A site built mostly from loops poses an awkward chemical problem: a binder has to satisfy exposed backbone groups and charged side chains while covering the nonpolar patches scattered among them. Our target, a DUF1499 domain-containing protein from Sporolactobacillaceae, offers such a site, with a few helix and strand residues alongside the loops. All structures and binding effects described here are computed, and none is measured.

Target sequence: MSRNSGIQGVIDGKLAACPRTPNCVSSTHTDLNRYMAPIEYDGFTLEEAKKILVEVLGTLPKIEIKKNDGQYIYAEAKTFVFEFFNDVEFYFDEEEKVIHFRSASRLGFADLGTNKRRIQSVVARFYNRIDELKRKN

Starting binder, a nanobody (VHH): EVQLVESGGGLVQPGRSLTLSCAASGFTIGSKTMGWYRQAPGKQRELVAAISTRHTAEADSVKGRFTISRDNAKNSIYLQMNSLRPEDTALYYCARIVARGDSQEVDVWGQGTQVTVSS

Predicted starting complex, target first:
């Protein structure tokens, strides 16, 4: 189990590209097998969208937010099996009102779809929360 | 009201190129996630390329040969298909992709344009 993060953060308004291994998914990946569409937050401010995402991350098991700064959120996630660490990064694009993300295992092992399933859970819960908030208005 | 209209399909020889166009009406494409799907005879519809903001992605089977692009002034997306193969024969659909639930949910489909690659 590696304690060292391999995250690069945001450089020139972009999250780092995924490595070629099957253990990474991102909203900026050029390979559709590793690509997932970014999260849209039209109708909300950056601050509102960040609050929603923090709430969503708090509902997921084995996730710990490590950085929440400006347009960027970084979280550590552990797998249920063997507790390998994964790094989950989010970058909020205020101009285009999308959240870009990258979820990657620190070790080069195949992740058996864990990174993809994690992002799918985040996305689903984020949009459910968005829909709830729109209905109250 | 919301529509996607594809054009540019046809019969082409293997190794040639073709450009598909998709014009959107009733909404502005902007930075929204859009994609090209294809459905070959007897097969399920599959995503071959997607574009969101400044980023594009392609399926392994078309990587290096197909390029998706967007022209916001014309409210359109395109699929440049180079080095066409008989396996690329399919009905090609333009789609607006929504990041709700599963990452590949489509909320607007075009009617499709046929591409046939044959000698």

Numbering runs sequentially along each chain and follows no antibody scheme. The nanobody meets the target through its three variable loops, CDR1, CDR2 and CDR3, and part of its framework. We compare each mutant with the incumbent, the best design so far, from which it is made. Substitutions are always in the binder.

We begin with A57->H in CDR2, where the alanine's methyl group rests against target T30, L32 and Y35. According to the structural model, A57->H greatly decreases binding. The mutant cannot be placed reliably on the target, so there are no new contacts to read. An imidazole ring probably needs more room than these neighbours leave.

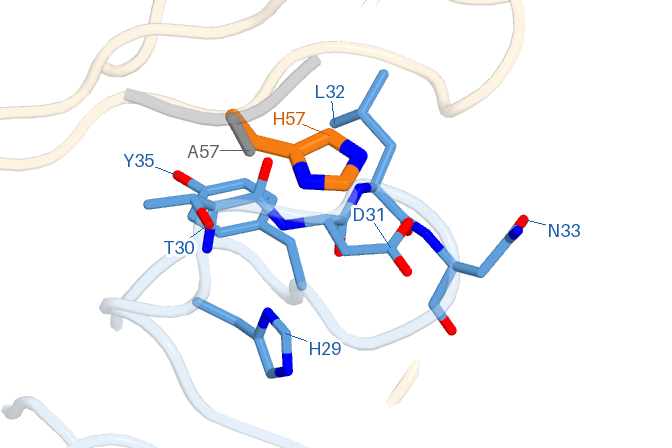
A57->H laid onto the earlier design's pose, with the old side chain gray, the new one orange, and target residues including T30, L32 and Y35 blue. Here and below, any dashes link polar atoms that lie close in one sampled model; some don't hold up in repeat predictions, and the text doesn't count them.

H55->L replaces a CDR2 histidine that lies against target T28. Model output for H55->L: severely impaired binding. No trustworthy complex emerges. Leucine has neither a flat ring nor hydrogen-bonding side-chain atoms, and either might matter beside a polar target loop.

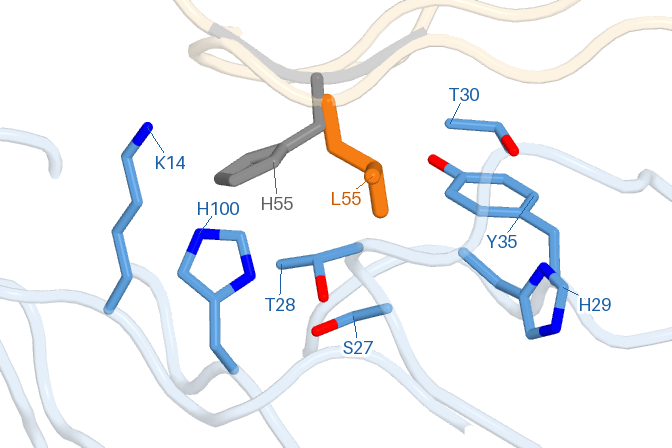
H55->L laid onto the earlier design's pose, near target K14, T28 and H100.

The next mutant combines A57->T with R100->T. Binder A57 touches target T30, L32 and Y35, while R100 in CDR3 leans on target Y127 and forms a salt bridge with target D131. So, this mutant versus the incumbent: the mutant is predicted to bind far more weakly. Its placement is uncertain, and this comparison alone cannot divide the blame.

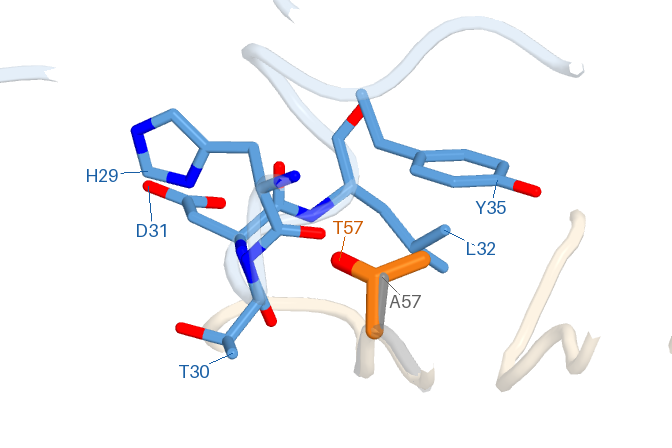
A57->T from the double mutant, laid onto the earlier design's pose beside target T30, L32 and Y35.

Now take A57->T alone, at the same contact with target T30, L32 and Y35. The prediction: a much worse binder, again without a dependable structure. This substitution is therefore enough to account for the preceding loss. Threonine branches right beside the backbone, and even that modest bulk seems too much here.

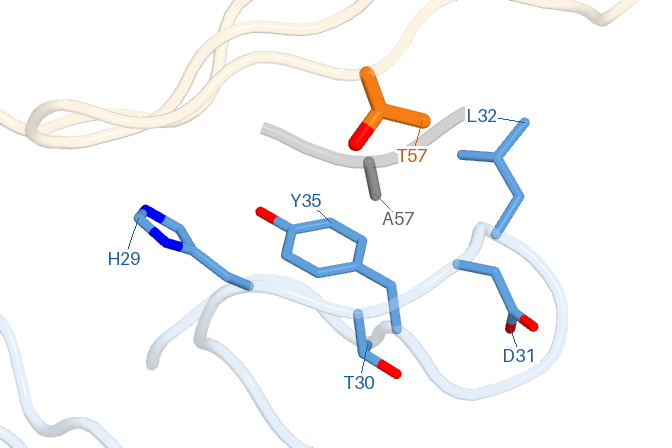
A57->T with target T30, L32 and Y35.

T33->R changes a CDR1 threonine that sits against target A37. Next to the incumbent, this mutant is expected to bind far worse. The model settles on no clear arrangement, plausibly because a long, charged side chain cannot fit where a short one meets a methyl group.

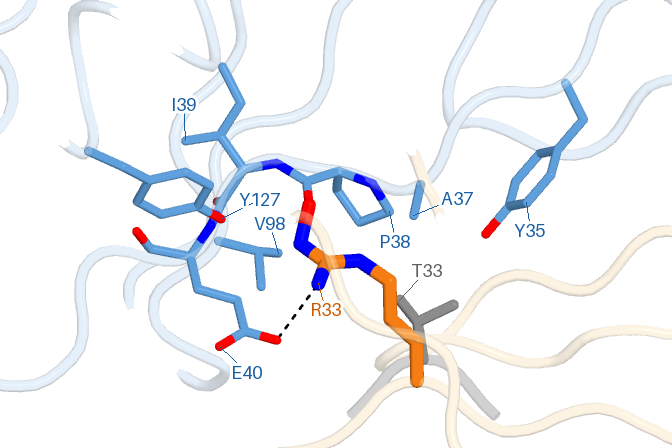
T33->R among target Y35, A37, P38 and E40.

T33->F puts an aromatic ring at that same contact with target A37. This substitution sharply weakens predicted binding, and the binding geometry is again unresolved. Since a neutral side chain and a charged one both fail, size is the likelier common cause. The starting design remains the incumbent.

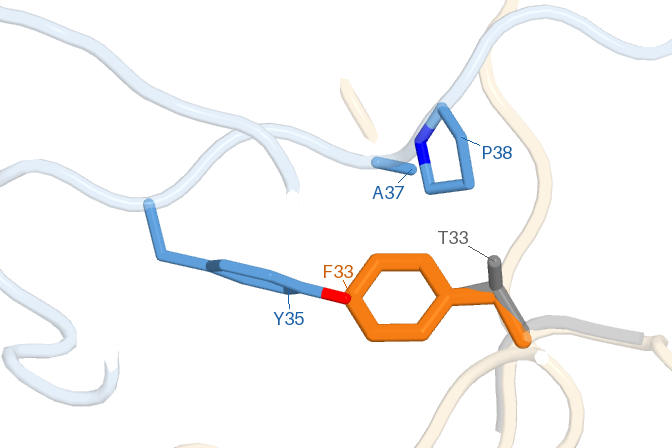
T33->F beside target Y35, A37 and P38.

D102->Q alters a CDR3 aspartate that only grazes Q120, a helix residue of the target. According to the structural model, D102->Q increases binding, and this mutant becomes the incumbent. The glutamine touches target Q120 just as lightly, so contacts do not explain the gain. Removing a negative charge near the interface may help.

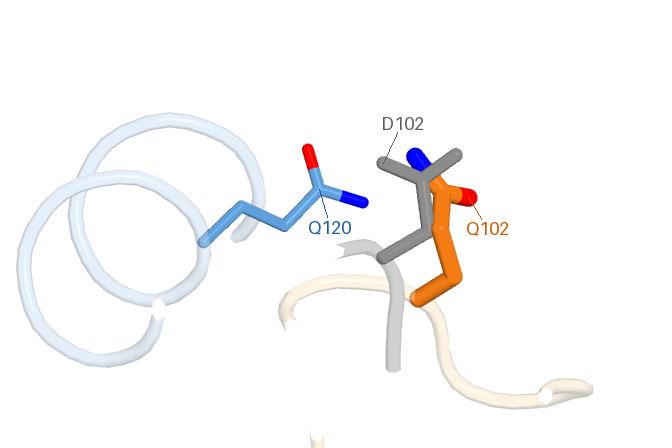
D102->Q next to target Q120.

E58->Y changes a CDR2 residue whose backbone hydrogen-bonds to the backbone of target T30 and L32. Model output for E58->Y: improved binding, so it is carried forward with D102->Q. The backbone bonds persist. Elsewhere, binder Q104 comes to rest on target M36, and binder D60 loses its hydrogen bond to target N33. Tyrosine adds no contact of its own; one possible benefit is the removal of an acid near the loop bearing target D31.

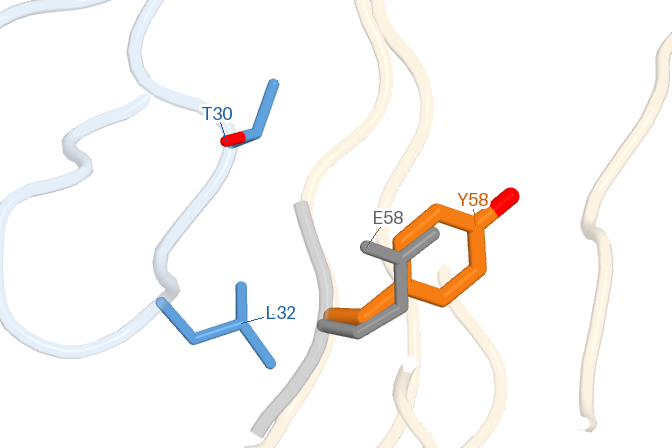
E58->Y with target T30 and L32.

T53->R and A57->V come together in CDR2. In the incumbent, T53 lies against target E96 and V98, and A57 against target T30, L32 and Y35. So, this pair versus the incumbent: much weaker computed binding. There is no reliable complex to inspect. Valine resembles threonine in shape, which makes binder position 57 a natural suspect, although the arginine could also contribute.

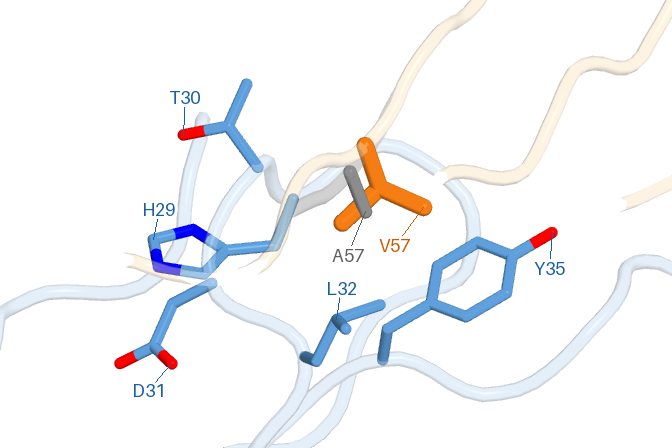
A57->V from the double mutant, with target T30, L32 and Y35.

A57->L offers target T30, L32 and Y35 a larger hydrocarbon in place of alanine's methyl. The prediction: a far worse binder, with no credible placement. Leucine is nonpolar and branches farther out than threonine, so neither polarity nor early branching explains the whole series. Lack of space fits every replacement tried here.

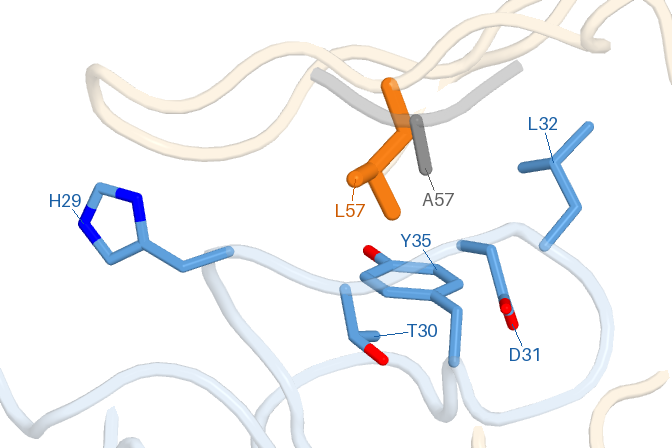
A57->L beside target T30, L32 and Y35.

G101->L adds a side chain to a CDR3 glycine that brushes target Q120 and A124. Next to the incumbent, this mutant is predicted to bind about equally well, and it is not kept. The leucine finds no lasting partner on the target. A hydrophobic group generally helps only when it is buried, and this one presumably stays exposed.

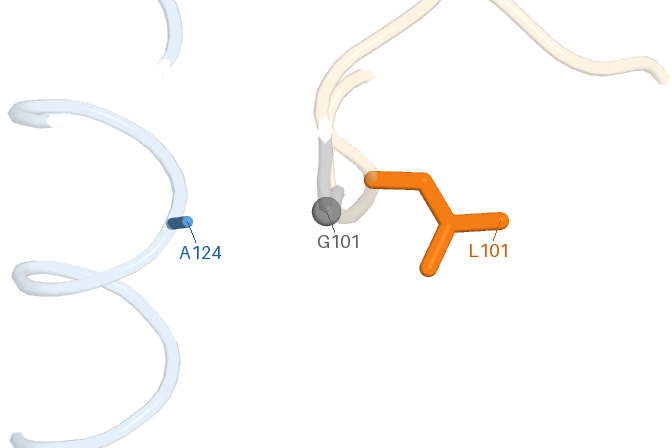
G101->L near target A124.

R54->N removes a CDR2 arginine that forms a salt bridge with target D93. This substitution leaves modelled binding essentially as it is, and the incumbent stands. Asparagine makes no consistent target contact, so the bridge appears dispensable. Exposed ion pairs often yield little because water already solvates both charges well.

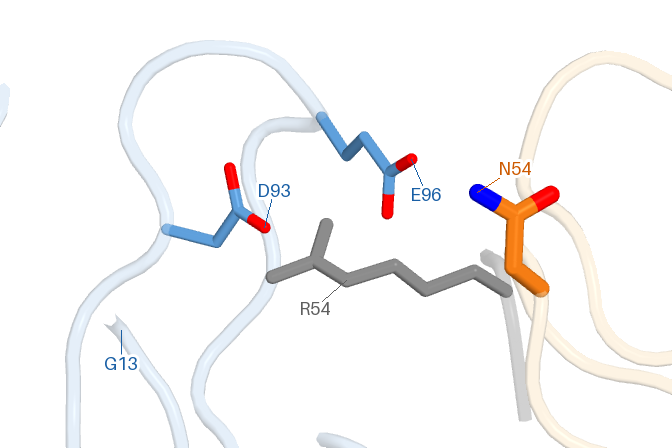
R54->N with target G13, D93 and E96.

Now consider S52->V with R54->H. Binder S52 hydrogen-bonds to target Y35 and nestles against target P38, while binder R54 pairs with target D93. According to the structural model, the two substitutions greatly decrease binding, and no convincing complex forms. The tolerance of asparagine at binder position 54 points toward S52->V, which removes a hydroxyl and adds bulk. Histidine is not asparagine, however, so the cause remains open.

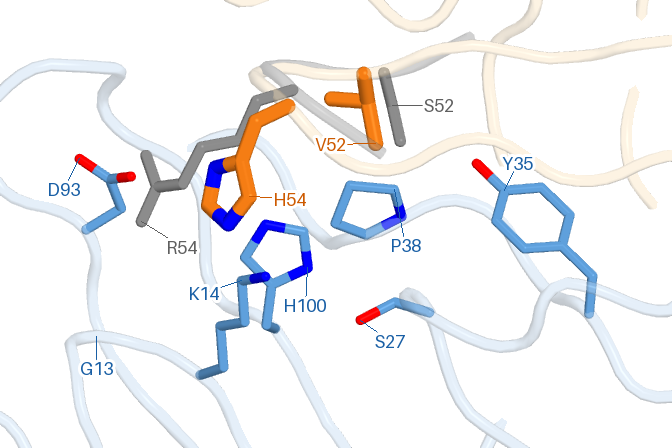
S52->V and R54->H among target Y35, P38 and D93.

T53->V and A59->V introduce two valines into CDR2. The threonine contacts target E96 and V98, and the alanine scarcely reaches target L32. Model output for the pair: impaired binding. V53 keeps only the contact with target E96, and V59 still just skims target L32. Binder A50 gains contact with target Y35, but hydrogen bonds disappear between binder S52 and target Y35 and between binder Q104 and the backbone of target A37. The valines may shift the fit, though neither is tested alone.

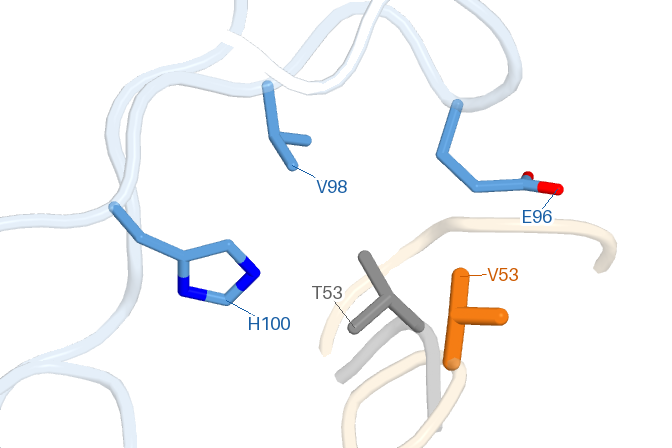
T53->V with target E96, V98 and H100.

S31->G and S103->G remove two serine side chains. S31 in CDR1 touches target E96 and hydrogen-bonds to its backbone, while S103 in CDR3 grazes target Q120. So, this mutant versus the incumbent: the mutant is predicted to bind much tighter, and both glycines are carried forward.

G31 hydrogen-bonds to target E96 through its own backbone, and G103 lightly touches target M36 and A37. Binder T53 gains a hydrogen bond to target H100, binder R70 a salt bridge to target E96, and binder A50 a contact with target Y35, while binder Q104 loses its bond to the backbone of target A37. Glycine's small size and backbone freedom may let the loops settle closer, but the credit belongs to the pair.

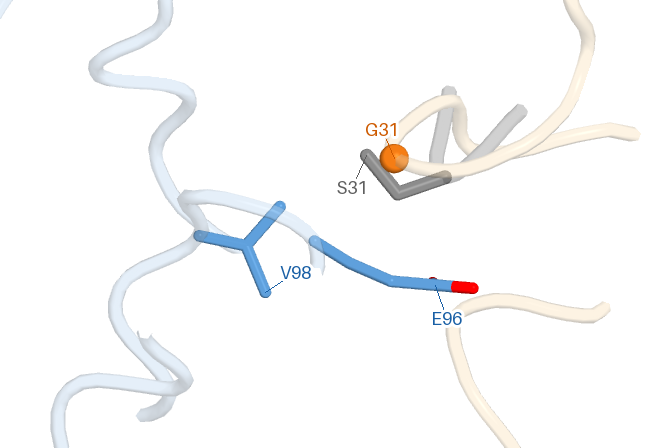
S31->G beside target E96 and V98.

T33->G is paired with H55->E. Binder T33 rests on target A37, and binder H55 now lies against target K14, T28 and H100. The prediction: a much worse binder. G33 only skims target Y35, A37 and P38. E55 keeps target T28 and forms a salt bridge with target K14, but loses target H100. Binder K32 and A99 gain contacts with target E40 and V123 respectively, yet target E96 loses its packing with binder T53 and its bridge to binder R70, and binder Q102 loses a backbone hydrogen bond to target Q120. A new ion pair apparently cannot offset the lost fit, whichever substitution is responsible.

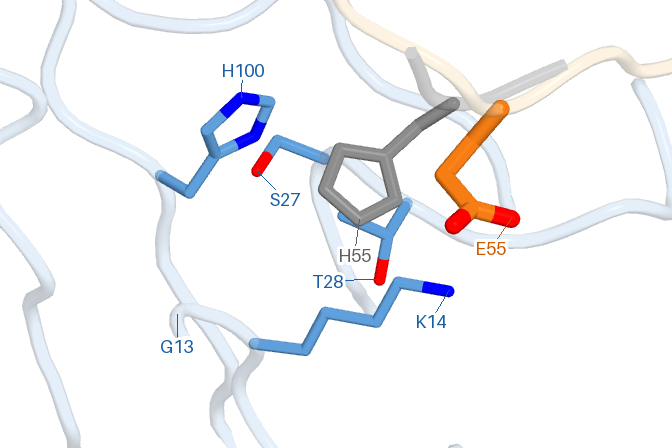
H55->E with target K14, T28 and H100.

R100->T on its own removes the CDR3 arginine that leans on target Y127 and pairs with target D131. Next to the incumbent, this mutant is expected to bind better, and it takes over. The threonine only brushes target M36, Q120 and V123. Binder A99 now meets target V123, and binder K63 touches and hydrogen-bonds to target T30, although binder S52 and Q104 lose hydrogen bonds to target Y35. A shorter side chain may let CDR3 seat more comfortably. Notice that the earlier pairing with A57->T gave no sign of this benefit.

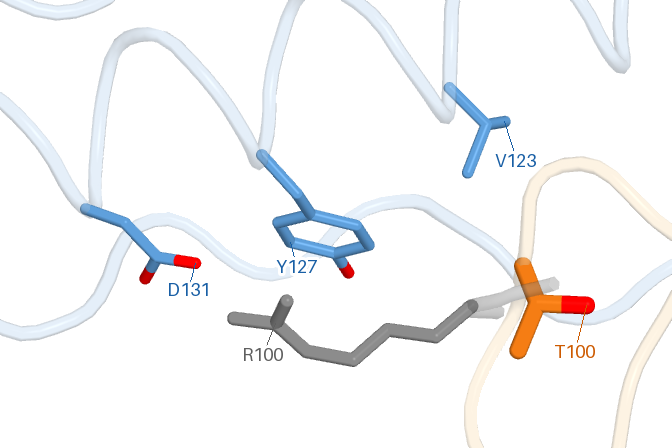
R100->T near target V123, Y127 and D131.

Y58->V revisits the CDR2 residue whose backbone pairs with target T30 and L32. This substitution leaves predicted binding about as it is, so tyrosine stays. Valine preserves the backbone bonds, although binder K63 loses its hold on target T30. The aromatic ring seems unnecessary, which suggests that the earlier gain here comes from removing glutamate.

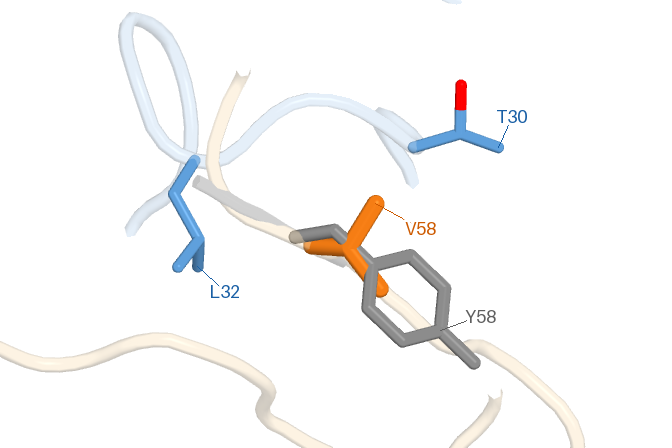
Y58->V with target T30 and L32.

The best design in the series thus carries S31->G, E58->Y, R100->T, D102->Q and S103->G. It is predicted to bind far better than the start, and its interface is modelled with confidence.

Final sequence: EVQLVESGGGLVQPGRSLTLSCAASGFTIGGKTMGWYRQAPGKQRELVAAISTRHTAYADSVKGRFTISRDNAKNSIYLQMNSLRPEDTALYYCARIVATGQGQEVDVWGQGTQVTVSS

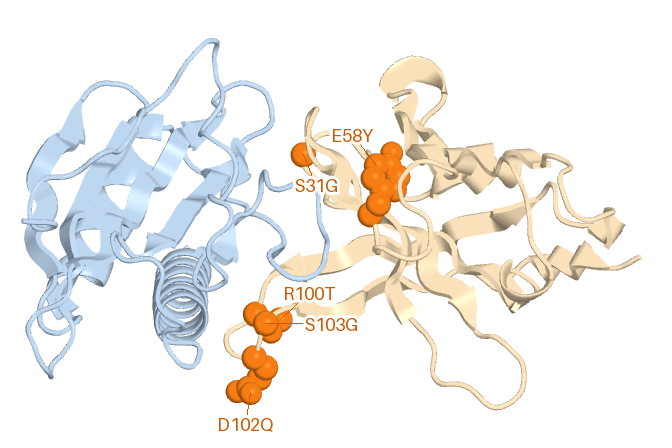
The whole final complex, with the target pale blue, the binder pale orange, and side chains that differ from the start as orange spheres.

What does this target want from a binder? The predictions favor a close fit of CDR2 against the target loop running from T28 to P38. On the binder, that means alanine at 57 against target T30, L32 and Y35, and histidine at 55 against target K14, T28 and H100. Binder position 58 supplies backbone hydrogen bonds, with tyrosine or valine serving about equally. Small hydroxyl side chains at binder 52 and 53 also look worth keeping, though that evidence comes from double mutants.

In CDR1, the predictions favor a compact threonine at 33 against target A37, and glycine at 31 together with glycine at 103 in CDR3. Target E96 is then held by binder G31, T53, R70 and N72. CDR3 does better with neutral threonine at 100 and glutamine at 102 than with the original charged residues, with binder A99 resting on target A37 and V123.

Above all, the predictions argue against added bulk at binder positions 33 and 57 and against exchanging the ring at 55 for leucine. They also give little reason to add a hydrophobic group at binder 101, or to preserve a salt bridge at the expense of a close fit.